Scientist: A methionine on one of the target's helices lies amid the nanobody's footprint. The target is 3-[(3aS,4S,7aS)-7a-methyl-1,5-dioxo-octahydro-1H-inden-4-yl]propanoyl:CoA ligase from Synergistetes bacterium ADurb.BinA166, possibly just one domain.

Its sequence is: MYPQEVEAILQTHPAIEQAIVVGIPHQVNGEVPKAYVKKKQGESLTPREVIDFCKKHLAHYKVPRSVEFIDAFPLSSTGKVLRRMLKKEAASNV

The starting nanobody, numbered sequentially, is: QVQLQESGGGLVQAGGSLRLSCAASGSISRKSFMGWYRQAPGKQREFVAISGSTFEIYAGSVKGRFTISRDNAKNTVYLQMNSLEPEDTAVYYCNVDGSGGRYWGQGTQVTVSA

Backbone model:
């Protein structure tokens, strides 16, 4: 799965400040994408709008199956997003 | 708006144990990430442990010795620190990240004597 491509597309959206995409388990497809999205302050955006935006720019299998909004990502000591934590959290809530 | 208050720090001999607590005021989502960082004198703040809703991640240097847990009913996160070493001496900071933003506590001192 190519989370960086999906993230790059999402970050072109005018209401999105940052997006982190992780793979979560799926019975049929092995892994499917979930997007964690930080909206720009004051913006209104729904998960469906995010998914529809992705459908316009990405092949179907790359479109996130779910979207969750978050105001602060968990960070490492060096200030990088703890992607493993997001992935495990996403998998736990499937 | 969330405020965090750490407690439980102190002086302990090497090999000893301490339990840190961090109580949060205000509403905290169960999906929030609650964790602990530490800063030794002259060093950068470093990651120690973080708890999501059902899963925990530890820094390699503390894995097997430290255990993070949380009580969502009390909005409190704990750090059980066993087999303490002098290198664990630091100010320990509580952290919450998530849908409500990013928050830090003021820190609690842990000192481990040889």
């Amino acid at each position: 799965m190519y989370p960086q491509e999906v993230e790059a597309i999402l970050q072109t959206h005018p209401a999105i400040e940052q997006a982190i995409v992780v793979g979560i388990p799926h019975q049929v497809n092995g892994e499917v994408p979930k997007a964690y999205v930080k909206k720009k302050q004051g913006e209104s955006l729904t998960p469906r709008e995010v998914i529809d935006f992705c459908k316009k720019h990405l092949a179907h299998y790359k479109v996130p199956r779910s979207v969750e909004f978050i105001d602060a990502f968990p960070l490492s000591s060096t200030g990088k997003v703890l992607r493993r934590m997001l992935k495990k959290e996403a998998a736990s809530n499937v | 708006q969330v405020q965090l208050q750490e407690s439980g720090g102190g002086l302990v001999q090497a090999g000893g144990s301490l339990r840190l607590s961090c109580a949060a005021s205000g509403s905290i989502s169960r999906k929030s990430f609650m964790g602990w960082y530490r800063q030794a004198p002259g060093k950068q703040r470093e990651f120690v442990a973080i708890s999501g809703s059902t899963f925990e991640i530890y820094a390699g240097s503390v894995k097997g010795r430290f255990t993070i847990s949380r009580d969502n009913a009390k909005n409190t996160v704990y750090l059980q620190m066993n087999s303490l070493e002098p290198e664990d001496t630091a100010v320990y900071y509580c952290n919450v990240d998530g849908s409500g933003g990013r928050y830090w506590g003021q820190g609690t001192q842990v000192t481990v004597s040889a």

Colleague: That is Met85, and the site extends from its helix across the loop running from Asp71 to Ser77. All structures and binding effects here are inferred by computation, not observed. Each variant is compared with the parent, the best design so far.

Scientist: Binder Ile57, in CDR2, rests against target Arg84 and Met85. What does I57Y do?

Colleague: The predicted effect is neutral, so the parent stays. Tyrosine only grazes those residues and target Leu82, apparently gaining nothing from its ring.

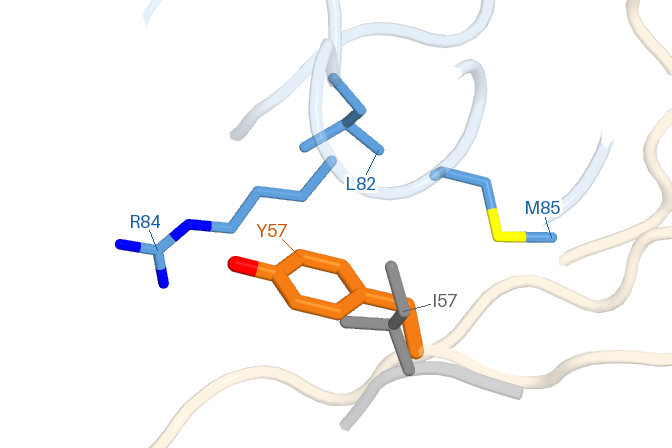
I57Y beside target Leu82, Arg84 and Met85, with the old side chain gray, the new orange and target residues blue. Only one of the repeated predictions is pictured each time, with dashes for its possible hydrogen bonds; the text goes by what most predictions agree on, which may be fewer bonds.

Scientist: In CDR3, Gly100 skims target Asp71, and Gly101 skims Asp71 and Ala72. What about G100R with G101L?

Colleague: That variant is far inferior by the score, with no reliable pose. The loop may need glycine's compactness or backbone freedom, though neither replacement is isolated.

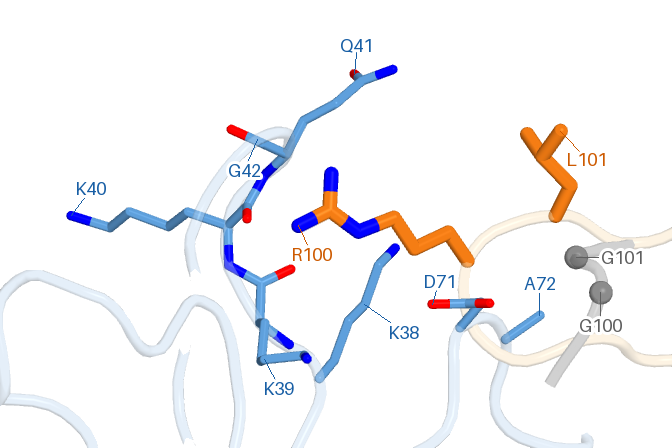
G100R and G101L, overlaid on the parent's pose, near target Asp71 and Ala72.

Scientist: Gly52 in CDR2 lightly touches target Met85 and Glu89. And G52L?

Colleague: It is predicted to bind much more weakly, and its placement is uncertain. There is probably no room for leucine against the helix.

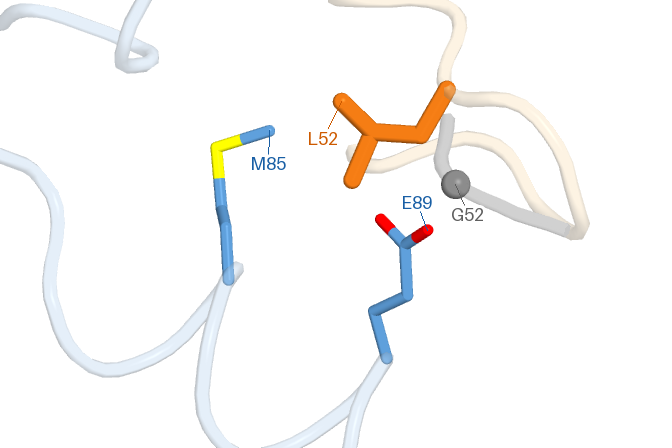
G52L with target Met85 and Glu89.

Scientist: Phe55, also in CDR2, leans on target Lys88. How does F55L fare?

Colleague: It is predicted to be harmful. No dependable pose emerges, but a shorter, branched side chain may cover the lysine's hydrocarbon stem less well.

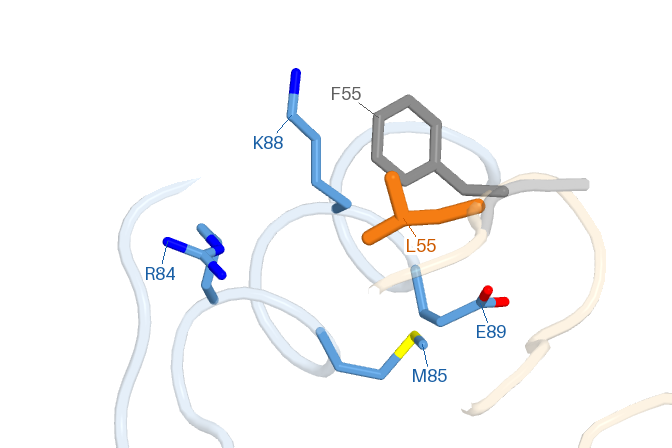
F55L with target Arg84, Met85, Lys88 and Glu89.

Scientist: Next come I50V in CDR2 and G98P in CDR3. Ile50 sits against target Leu82 and Met85, while Gly98 hydrogen-bonds backbone to backbone with Asp71 and Ala72.

Colleague: The predicted effect is strongly negative, and the pose is unresolved. Proline lacks a backbone NH to donate and valine offers less hydrophobic surface, so either could be responsible.

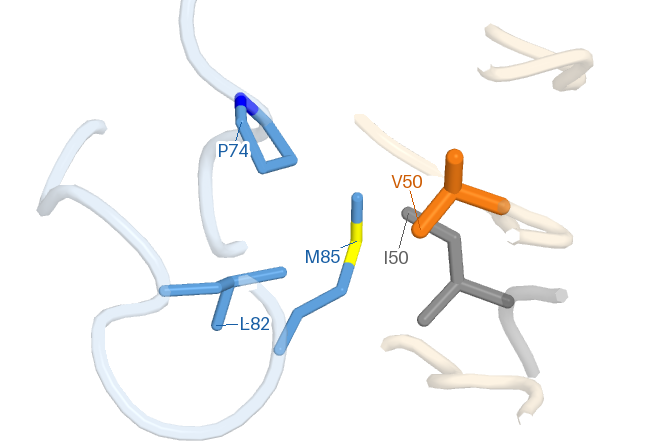
I50V with target Pro74, Leu82 and Met85.

Scientist: Ser99 in CDR3 brushes target Ile70 and Asp71. What happens with S99L?

Colleague: This variant is superior by the score and becomes the parent. Leucine also reaches target Phe69, but all its contacts are light. A hydrophobic side chain may suit this strand, though the contacts hardly explain the gain.

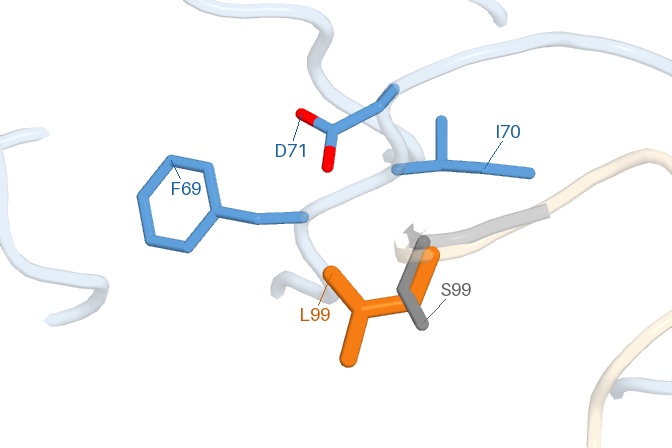
S99L with target Phe69, Ile70 and Asp71.

Scientist: Back to Gly52, just touching target Met85 and Glu89. What of G52I?

Colleague: It is predicted to be very harmful. Like leucine, isoleucine leaves no trustworthy pose, again suggesting too little space.

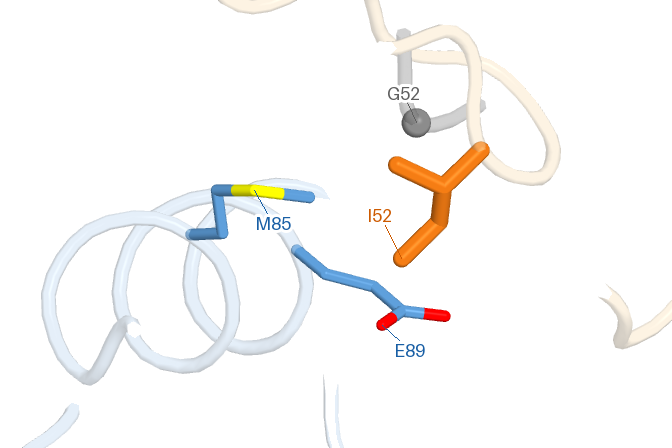
G52I with target Met85 and Glu89.

Scientist: Ser53 in CDR2 hydrogen-bonds to target Glu89. Arg102 in CDR3 lies against Ala72 and Leu75 and bonds to the Phe73 backbone. Suppose S53R and R102S come together?

Colleague: The pair is predicted to bind far more weakly, without a credible pose. Arginine may be too bulky to replace serine's bonds, and serine too short to replace arginine's. Their effects cannot be separated.

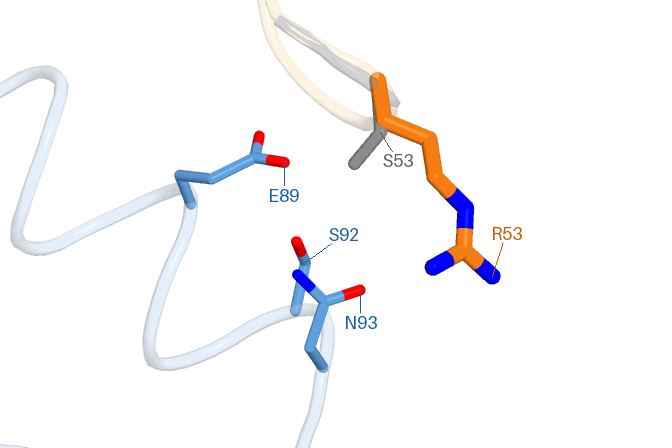
S53R, overlaid on the parent's pose, near target Glu89, Ser92 and Asn93.

Scientist: Phe33 in CDR1 nestles among target Pro74, Met85, Leu86 and Glu89. How about F33I?

Colleague: The predicted effect is sharply negative. The pose is uncertain, but isoleucine probably cannot fill the space the flat ring occupies between loop and helix.

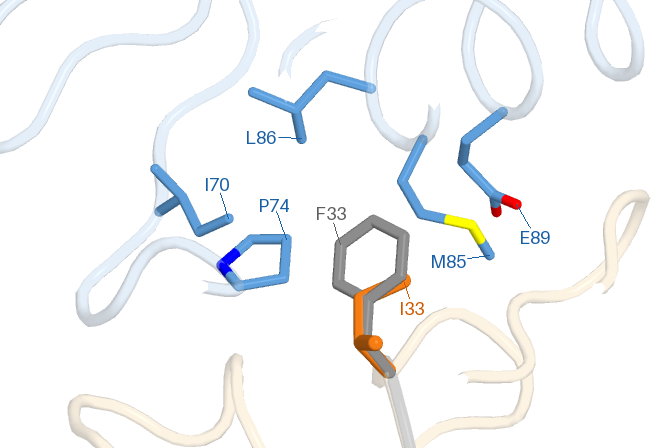
F33I, overlaid on the parent's pose, with target Pro74, Met85, Leu86 and Glu89.

Scientist: Gly100 now makes a backbone hydrogen bond to target Asp71. What does G100S give?

Colleague: A variant far inferior by the score, with no convincing placement. Since even serine is costly, the loop may need a backbone shape that favors glycine.

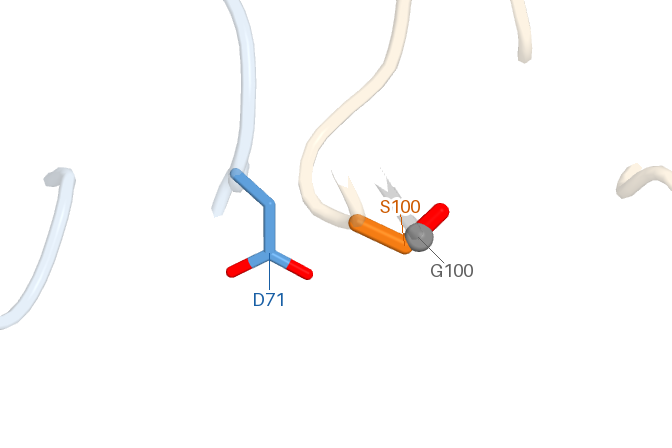
G100S, overlaid on the parent's pose, beside target Asp71.

Scientist: Ile28 in CDR1 has no lasting target contact, and Leu99 grazes target Phe69, Ile70 and Asp71. What about I28V with L99S?

Colleague: Together they are predicted to be harmful. Val28 makes no lasting contact either, and Ser99 grazes the same residues. Losing leucine is the likelier cause, given the earlier gain.

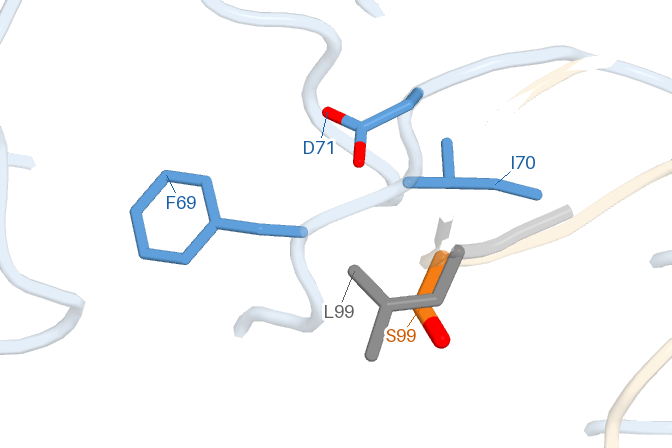
L99S with target Phe69, Ile70 and Asp71.

Scientist: In CDR2, Glu56 has no consistent target contact, while Ile57 rests on target Arg84 and Met85. And E56Q with I57D?

Colleague: That variant is predicted to bind more tightly, and both replacements carry forward. Asp57 forms a salt bridge with Arg84 while still lying against Met85, which Gln56 brushes. The charge pairing is a plausible reason, though neither replacement appears alone.

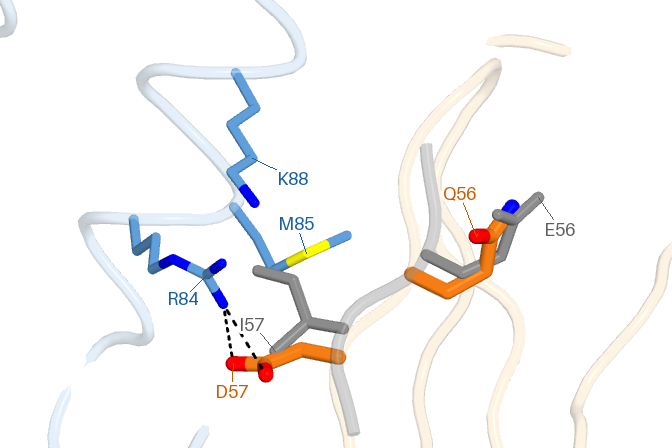
E56Q and I57D with target Arg84, Met85 and Lys88.

Scientist: Asp97 in CDR3 presses against target Ala72, Phe73 and Pro74. What follows from D97G?

Colleague: It is inferior by the score. Glycine keeps only a faint touch on Ala72, although binder Ile50 gains contact with Pro74 and binder Thr54 bonds to target Ser92. Removing the side chain may loosen the loop.

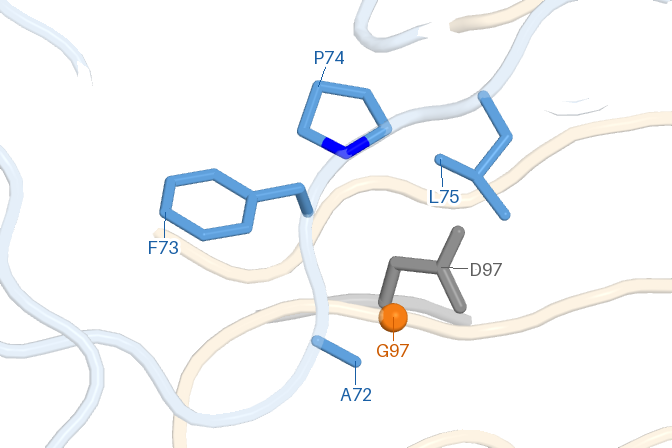
D97G with target Ala72, Phe73, Pro74 and Leu75.

Scientist: Leu99 still skims target Phe69, Ile70 and Asp71. What about L99S alone?

Colleague: On this parent it is predicted to bind much more weakly, and no firm pose remains. Leucine evidently matters more than its light contacts suggest.

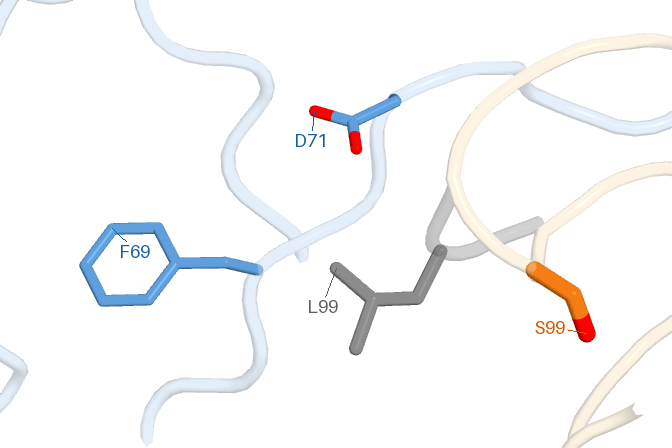
L99S, overlaid on the parent's pose, near target Phe69 and Asp71.

Scientist: Phe55 leans on target Lys88, and Gly101 brushes Asp71 and Ala72. How do F55R and G101R fare together?

Colleague: Their predicted effect is heavily negative. Arg55 lies against Lys88 and Glu89, and Arg101 just reaches Ala72. Despite new contacts elsewhere, binder Gly98 loses its backbone bond to Asp71, and binder Asp97 leaves Ala72 and Phe73. A disturbed CDR3 or repulsion from Lys88 could each contribute.

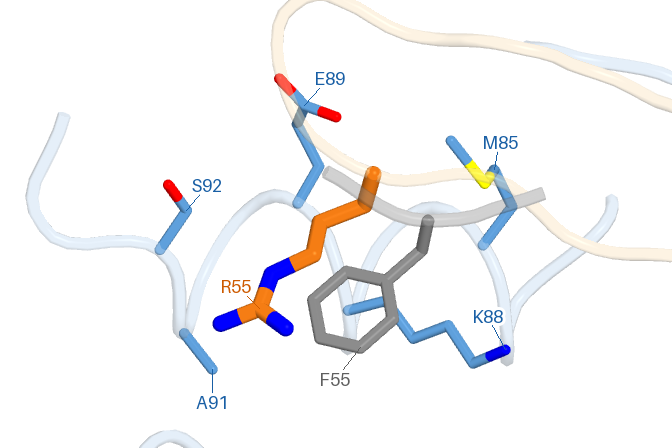
F55R with target Met85, Lys88, Glu89 and Ser92.

Scientist: Take Asp97 again, against target Ala72, Phe73 and Pro74. And D97S?

Colleague: It is predicted to be helpful and joins the parent. Serine rests only on Ala72, and binder Lys63 comes near the like-charged target Arg84, so contacts do not explain the gain. Perhaps serine sheds an awkward charge without making the loop as flexible as glycine does.

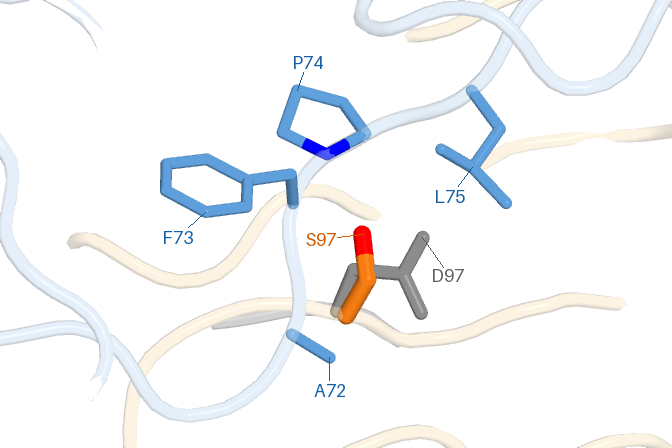
D97S with target Ala72, Phe73, Pro74 and Leu75.

Scientist: Phe55 now lies against target Met85 and Lys88. What does F55M do?

Colleague: It is predicted to bind more tightly and is kept. Met55 contacts Lys88, Glu89 and Ser92, with a backbone bond to Glu89. Binder Thr54 and Gln56 gain backbone bonds to Glu89 and Lys88, respectively, while Asp57 trades its Met85 contact for a salt bridge with Lys88. An unbranched, neutral side chain may let CDR2 settle against the helix in a way leucine does not.

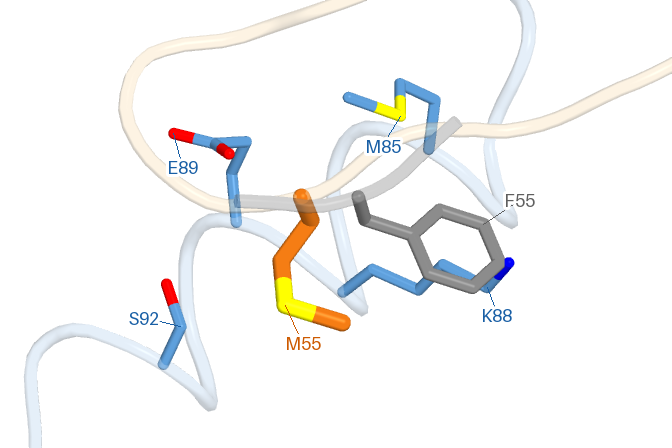
F55M with target Met85, Lys88, Glu89 and Ser92.

Scientist: Ile50 sits against target Leu82 and Met85. What about I50Y?

Colleague: It is far inferior by the score. Tyrosine adds contact with target Pro74, but binder Thr54 and Met55 lose their backbone bonds to Glu89. The larger ring probably nudges CDR2 out of place.

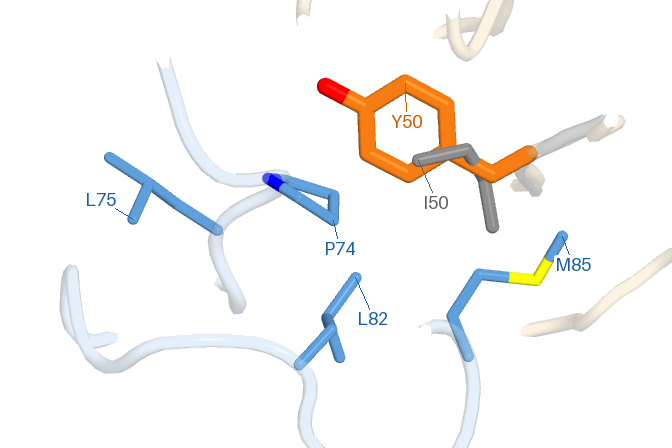
I50Y with target Pro74, Leu75, Leu82 and Met85.

Scientist: Which design is best overall?

Colleague: The one carrying F55M, E56Q, I57D, D97S and S99L. It is far superior to the start by the score, and its interface is predicted with confidence.

Its sequence is: QVQLQESGGGLVQAGGSLRLSCAASGSISRKSFMGWYRQAPGKQREFVAISGSTMQDYAGSVKGRFTISRDNAKNTVYLQMNSLEPEDTAVYYCNVSGLGGRYWGQGTQVTVSA

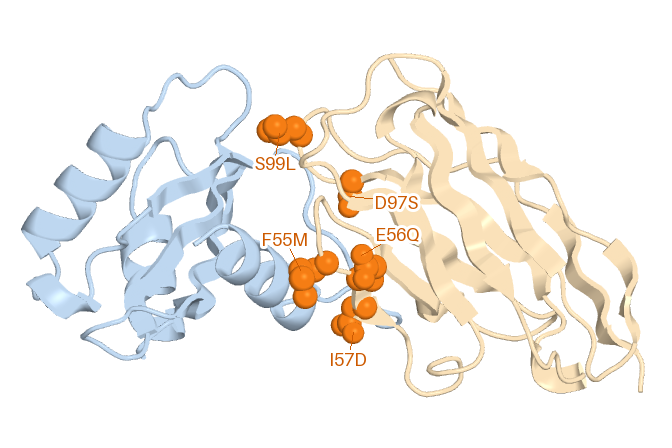
The final complex, with the target pale blue, the binder pale orange and side chains that differ from the start as orange spheres.

Scientist: So what does this target want from a binder?

Colleague: The predictions favor a hydrophobic center, with binder Phe33 and Ile50 on target Met85 and its neighbors. Along the helix, they favor Ser53 and Thr54 bonding to Glu89, flexible Met55 beside Lys88, and acidic Asp57, introduced with Gln56, facing Arg84 and Lys88.

Along the target's loop, they favor small, neutral Ser97, hydrophobic Leu99, backbone bonds from Gly98 and Gly100, and Arg102 reaching the Phe73 backbone. Framework Tyr37 and Phe47, never varied, bond to target Leu75 and Ser77.

They argue against bulk at binder position 52, tyrosine at 50, isoleucine at 33, leucine at 55, glycine at 97, serine at 99 and even a small side chain at 100. Replacing Gly98 or Gly101 also looks risky, though both change only in pairs.